The target is an acylphosphatase from the Bacillaceae, a small enzyme that hydrolyzes acyl phosphates. Its sequence is: MIRLQGIVKGKVQGVGFRHFVKMEAAEHEIKGWVRNLSDGTVEFEAEGPEGNVDEFVAALEQGQRPAKVDSVETNKIQPLENEKGFRQRSTR

The starting design is a minibinder of 68 residues: SEELRMLKRLLYYRIFMAGYSFRVEDEWIERINKVTDVEGVKALAIEFRIFAANHPPPEAGDDDDDNQ

Predicted complex (target, then binder):
């Protein structure tokens, strides 16, 4: 089990990207959350088996139209364990 | 299979757009993820349609799931 904190840069707000992230999390059995940031980026935390988290990040890097992902920057953080799902959070 | 993956993604989308609580969403997602064939996903899609008809979701705007 690993947990990543990530920042997604690109044309990623107002284009259905957070719903795309939630769908990818469901498919790859990822726990955590996603939110818009006021600087136009999207922040997430993703926890799961390392292979599943890697596939999740790869899917975000590819993106889904009309979103256009320029980069996904991640760093490893302490797993929370026992988190039940993947949530959209309010803009920060 | 690609068809199985696509049908699961369509069903995830229908569930997310319906506006149920996170607990209800998580329960349906867990059931979908256990299915291993196209016929199973089609059966779950029918079951969700019946569930939604009998248990209307809470009012729109109660959840923070928009793209704004």
């Amino acid at each position: 089990m690993i947990r990543l904190q990530g920042i997604v840069k690109g044309k990623v707000q107002g284009v259905g990207f957070r719903h795309f992230v939630k769908m990818e999390a469901a498919e790859h059995e990822i726990k955590g959350w996603v939110r818009n940031l006021s600087d136009g980026t999207v922040e997430f935390e993703a926890e799961g088996p390392e292979g599943n988290v890697d596939e999740f990040v790869a899917a975000l890097e590819q993106g889904q139209r009309p979103a256009k992902v320029d980069s996904v920057e991640t760093n490893k953080i302490q797993p929370l364990e026992n988190e039940k799902g993947f949530r959209q959070r309010s803009t920060r | 299979s690609e068809e199985l993956r696509m049908l699961k993604r369509l069903l995830y989308y229908r569930i997310f757009m319906a506006g149920y609580s996170f607990r209800v969403e998580d329960e349906w997602i867990e059931r979908i993820n256990k299915v291993t064939d196209v016929e199973g996903v089609k059966a779950l899609a029918i079951e969700f349609r019946i569930f939604a008809a009998n248990h209307p979701p809470p009012e729109a705007g109660d959840d923070d799931d928009d793209n704004q």

The site centers on a target helix that displays Arg18, His19, Lys22, Met23, Glu24, Ala26 and Glu27, a mix of charged and nonpolar side chains. Beside it lies a strand carrying Arg87. The binder meets this surface with two helices and a loop near its C terminus.

Each step tries one substitution on the running best, which at first is the starting design. All structures here are computed, so every effect on binding is a prediction rather than a measurement.

Is F16W likely to make the binder stickier toward the target? Phe16, on the binder's first helix, rests against the target's Lys22 and Met23. No, predicted binding is about the same, and Phe16 stays. The larger tryptophan keeps those contacts and reaches the target's His19 and Ala26, while binder Asn33 meets target Glu29. However, binder Glu25 loses its salt bridge to target Lys22, and binder Ile29 comes away from target Ala26. The gains and losses may simply cancel.

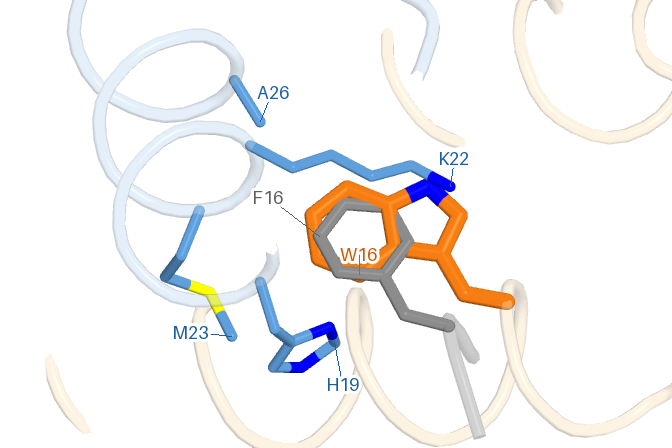
F16W beside the target's His19, Lys22, Met23 and Ala26, with the old side chain in gray, the new one in orange and target residues in blue. These views use one predicted model apiece and draw its polar contacts as dashes; the text follows the consensus of the predictions, so the two can differ.

If E25Y were the only difference from the running best, would binding remain the same? Glu25, on the binder's second helix, forms the salt bridge with target Lys22. No, binding is predicted to decrease, so the glutamate is kept. The variant cannot be placed reliably on the target, which leaves its contacts unknown. Plausibly, a bulky neutral ring is a poorer neighbor for the positive lysine than a carboxylate is.

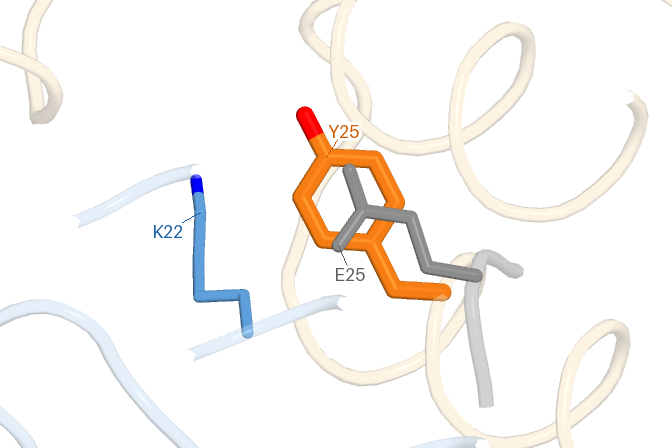
E25Y and the target's Lys22.

Good or bad for binding: F22H? The binder's Phe22, on the second helix, lies against target Arg87. Neither, according to the prediction, and the running best is unchanged. Histidine leans on the same arginine. Flat rings often settle well against an arginine side chain, and a smaller, more polar ring seems to serve about as well here.

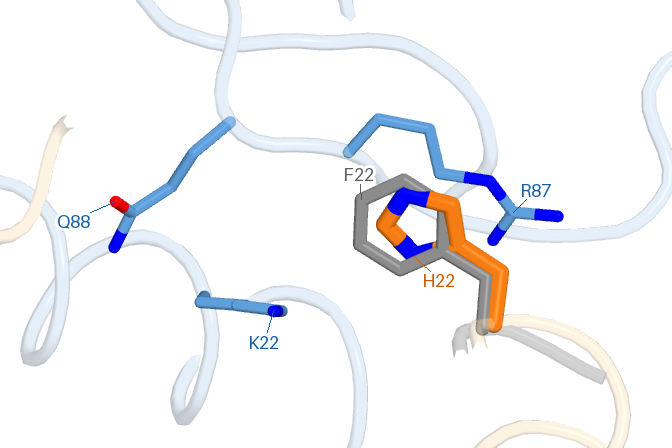
F22H with the target's Lys22, Arg87 and Gln88.

Is D26Q likely to tighten the binder's hold? Asp26, on the binder's second helix, makes a salt bridge with target Arg87. Yes, the modeled hold is tighter, and D26Q is carried forward. Gln26 gives up the salt bridge and only grazes the target's Lys84, Gly85 and Phe86, but binder Phe22 now lies against Gly85 and Phe86 as well as Arg87. The benefit may therefore be indirect. An exposed salt bridge is often worth little, since both charges are comfortable in water, and releasing this one may let the nearby ring settle more fully.

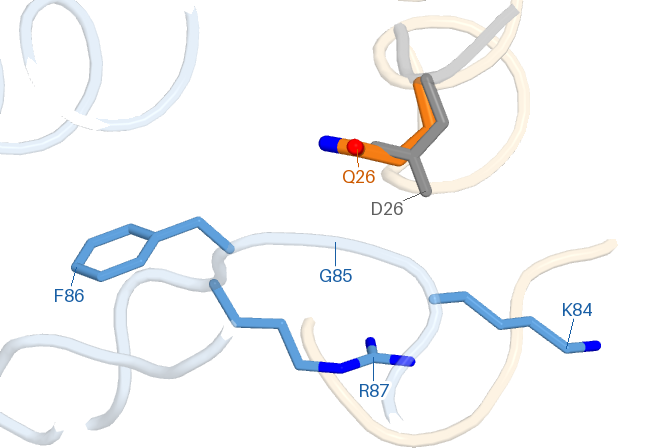
D26Q alongside the target's Lys84, Gly85, Phe86 and Arg87.

Would binding stay the same with R9N as the only change? Arg9, on the binder's first helix, lies against the target's Met23 and Glu27 and forms salt bridges with Glu24 and Glu27. No, predicted binding falls sharply, and Arg9 stays. The model finds no trustworthy bound arrangement for this variant. Asparagine is short and neutral, so it probably can neither span the distance to the two glutamates nor offset their charge.

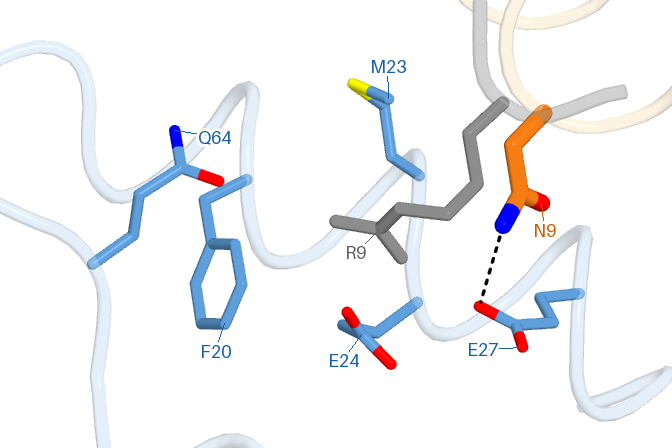
R9N with target residues including Met23, Glu24 and Glu27.

Is R9Y good or bad for binding? It puts a large aromatic side chain in place of the same binder arginine, which lies over target Met23 and pairs with Glu24 and Glu27. Bad, by a large predicted margin, and it is dropped. Tyr9 still touches Met23 and makes a hydrogen bond to Glu24, but it has no contact with Glu27. A neutral hydrogen bond appears to be a poor replacement for a positive charge shared between two acids.

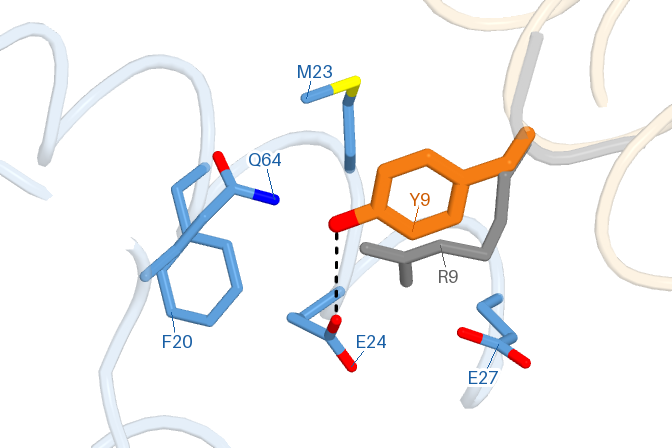
R9Y near the target's Met23, Glu24, Glu27 and Gln64.

Is E25W likely to make the binder stickier? The residue being replaced is again binder Glu25, the salt bridge partner of target Lys22. No, it is predicted to be far less sticky, and the running best stands. As with tyrosine, there is no dependable bound structure to inspect. Both aromatics remove a negative charge and add bulk, and either effect could be responsible.

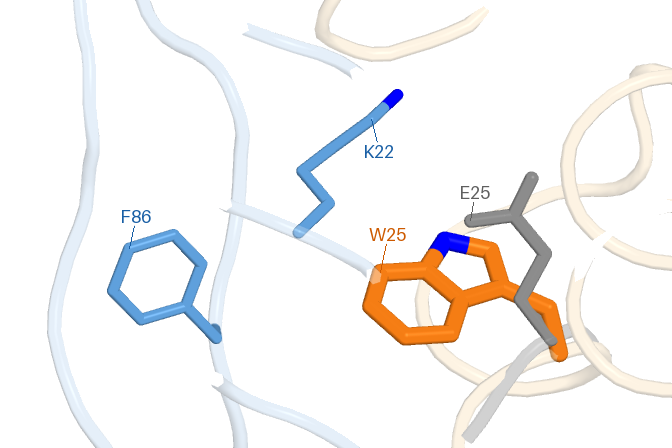
E25W beside the target's Lys22 and Phe86.

If Y13L were the only difference, would binding hold steady? Tyr13, on the binder's first helix, touches target Met23. No, it is expected to increase, and Y13L joins D26Q in the running best. Leu13 keeps the contact with Met23 and adds one with target His19. These target residues sit about a helical turn apart, and the compact, nonpolar leucine probably fits against the pair better than a long, rigid ring does.

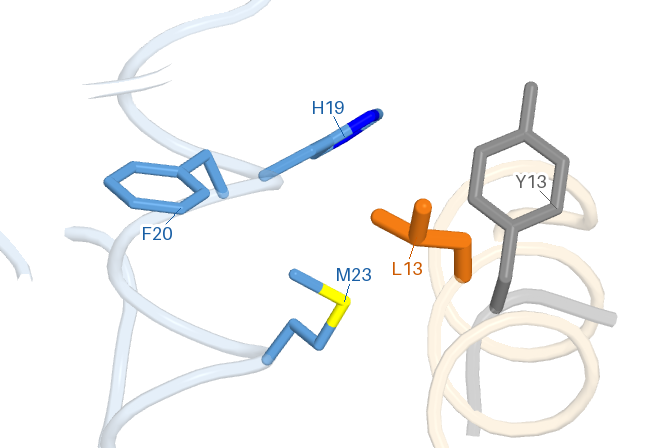
Y13L with the target's His19, Phe20 and Met23.

Good or bad for binding: M17Y? Met17, one turn farther along the binder's first helix, rests on target His19. Good, the prediction says, so Tyr17 is kept too. The tyrosine touches that same histidine and gains no new partner, so the contacts alone do not explain the improvement. One possibility is that an aromatic ring offers the histidine a broader, firmer surface than flexible methionine.

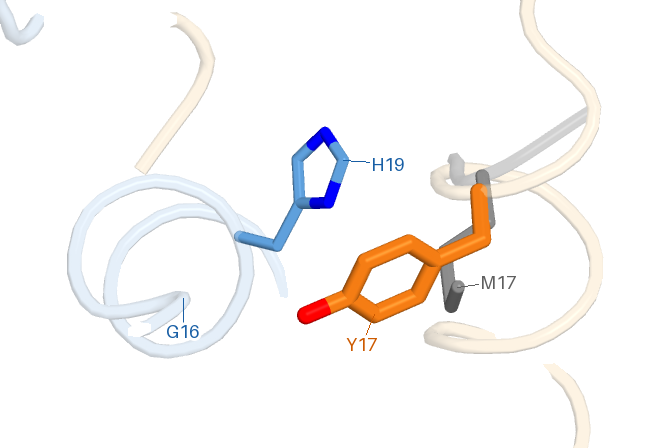
M17Y next to the target's Gly16 and His19.

Is Y12V likely to strengthen the binder's grip? Tyr12, on the binder's first helix, spreads across the target's Met23, Ala26 and Glu27. No, the computed grip is far weaker, and Tyr12 remains. Val12 reaches only Met23. A salt bridge appears elsewhere, between binder Asp66 and target Arg18, but does not make up the difference. Valine is presumably too short to cover the stretch of helix that the tyrosine shields from water.

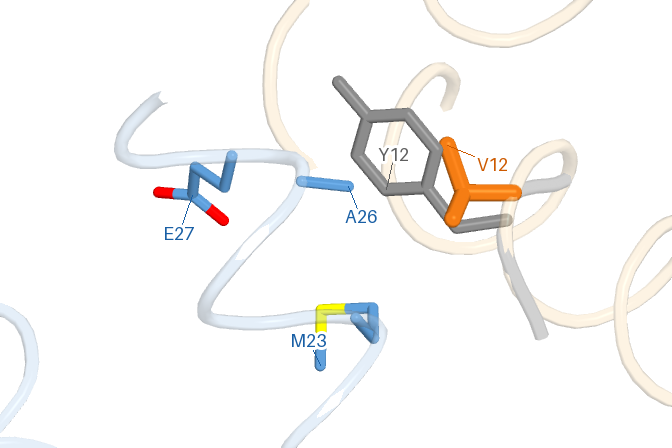
Y12V with the target's Met23, Ala26 and Glu27.

With E25D as the sole change, would binding remain the same? This shortens the binder side chain that pairs with target Lys22 while preserving its charge. Yes, predicted binding is about the same, and Glu25 is retained. Asp25 only brushes the lysine, which suggests that a close salt bridge is not essential. Set beside the tyrosine and tryptophan results, this points to a preference for modest size, negative charge or both.

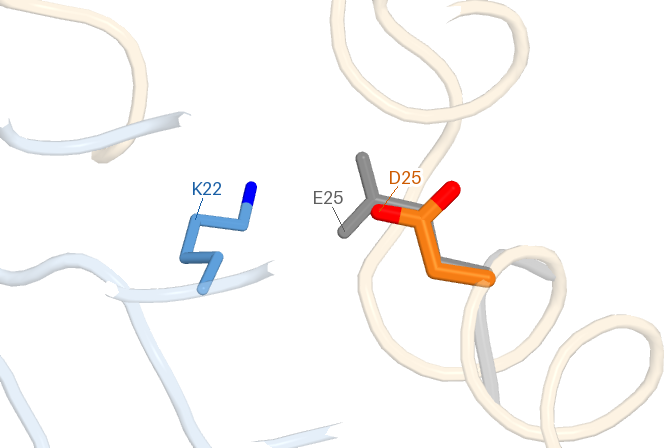
E25D and the target's Lys22.

Does F16D help or hurt binding? In the running best, binder Phe16 sits against the target's His19, Lys22 and Met23. It hurts badly in the prediction, and it is set aside. The variant has no convincing placement on the target. An aspartate might look like a natural partner for Lys22, but phenylalanine and tryptophan both supply a broad nonpolar face. A small acid likely forfeits that packing and puts a charge where water has trouble reaching it.

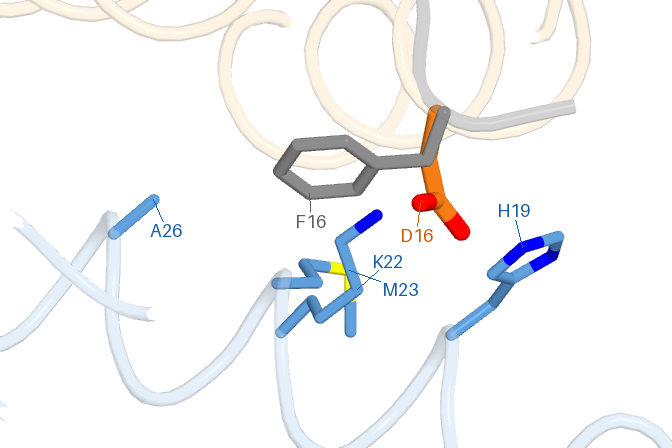
F16D, with the variant laid onto the earlier design's pose, beside the target's His19, Lys22, Met23 and Ala26.

Is Q26L likely to make the binder stickier? Binder Gln26 makes only glancing contact with the target's Lys84, Gly85 and Phe86. No, modeled binding is essentially unchanged, so glutamine stays. Leu26 settles against Lys84 with no clear benefit. Since a polar and a nonpolar side chain do about equally well, the earlier gain at this position may owe more to removing aspartate than to anything special about glutamine.

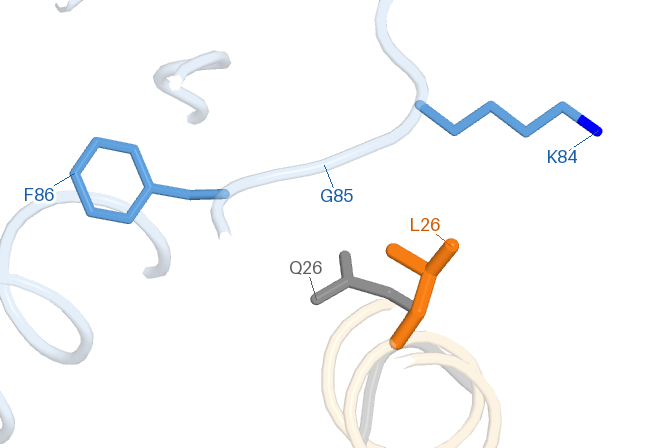
Q26L alongside the target's Lys84, Gly85 and Phe86.

If L13I were the only difference from the running best, would binding be the same? Binder Leu13 touches both His19 and Met23 on the target. No, it is predicted to decrease, and leucine is kept. Ile13 holds on to Met23 but loses His19, the same contact that tyrosine lacked. Isoleucine matches leucine in size but branches closer to the backbone, so shape probably decides which of them can meet both target residues.

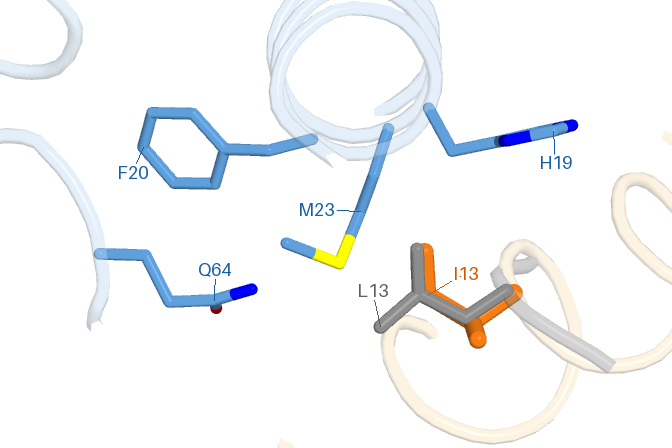
L13I with the target's His19, Phe20, Met23 and Gln64.

Good or bad for binding: D66A? Asp66, in the binder's terminal loop, uses its backbone to hydrogen bond with target Arg18. Neither, by the computed result, and the running best keeps its aspartate. Ala66 has no persistent contact with the target. That this costs so little suggests a mobile, peripheral position that adds little to the interface.

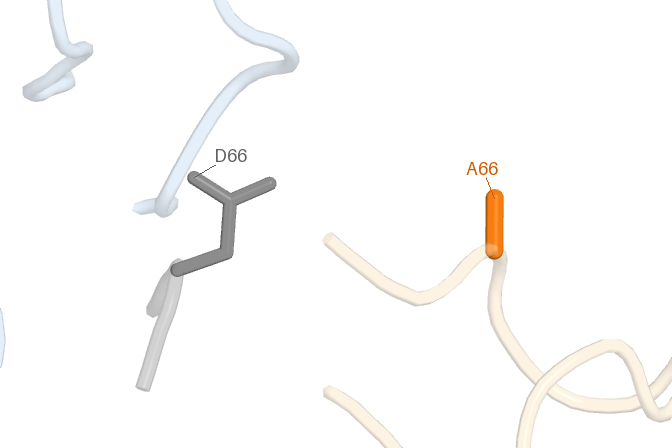
D66A, with the old binder laid onto the new pose and no target residue close enough to be drawn.

Is R9M likely to make the binder cling more tightly? Binder Arg9 combines contact with target Met23 and salt bridges to Glu24 and Glu27. No, predicted binding is far weaker, and the substitution is discarded. No reliable complex emerges for this variant. Methionine is long and flexible, like the stem of arginine, but carries no charge, so the result suggests that nonpolar reach alone is not enough.

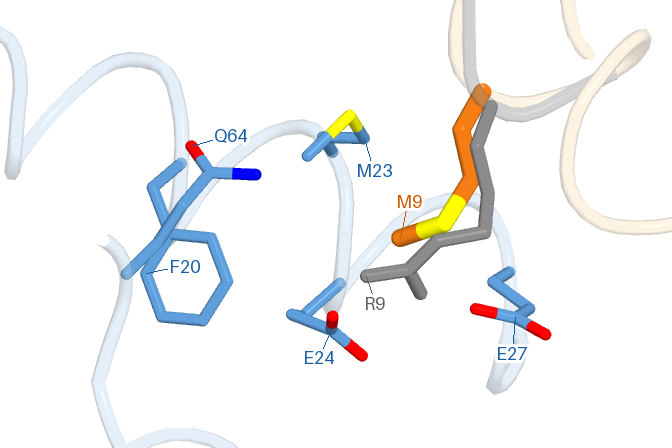
R9M near the target's Phe20, Met23, Glu24 and Glu27.

Would binding remain the same with R9A alone? This trims the binder arginine that engages the target's Met23, Glu24 and Glu27 down to a methyl group. No, it is expected to drop steeply, and Arg9 stays. The bound arrangement is again uncertain. Alanine is unlikely to clash with anything and suits a helix well, so the loss most plausibly comes from the missing arginine interactions.

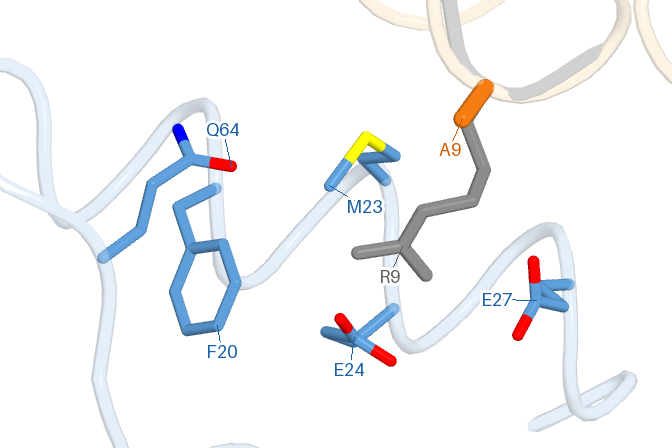
R9A, with the variant laid onto the earlier design's pose, beside target residues including Met23, Glu24 and Glu27.

The best design overall carries D26Q, Y13L and M17Y. It is predicted to bind far better than the starting design, and its interface is modeled with confidence. Its sequence is: SEELRMLKRLLYLRIFYAGYSFRVEQEWIERINKVTDVEGVKALAIEFRIFAANHPPPEAGDDDDDNQ

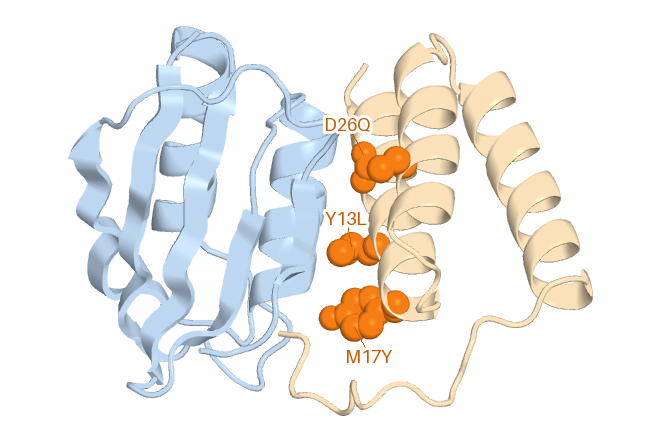
The whole final complex, with the target in pale blue, the binder in pale orange and the side chains that differ from the start as orange spheres.

For this target, the predictions favor a binder whose first helix covers the surface around the target's Met23 and brings a positive charge to the neighboring Glu24 and Glu27. Arginine at binder position 9 supplies that charge, and every neutral replacement tried, whether small, polar, aromatic or flexible, is far worse in predicted binding. Binder positions 12 and 16 favor large aromatic side chains: tyrosine at 12, and phenylalanine or tryptophan at 16. Facing the target's His19, leucine is preferred over tyrosine or isoleucine at binder position 13, and tyrosine over methionine at 17.

On the binder's second helix, the predictions accept phenylalanine or histidine at 22, against the target strand. They favor an acid of either length at 25, near target Lys22, and a neutral glutamine or leucine at 26. Binder Asp66 appears dispensable. The binder's Arg5, Ile29, Asn33 and Gln68 also touch the target in the final model, but no step tests their importance.

The choices to avoid in the binder, going by these predictions, are losing the charge at 9, shrinking 12 to valine, branching near the backbone at 13, placing aspartate at 16 or 26, and putting a bulky aromatic at 25.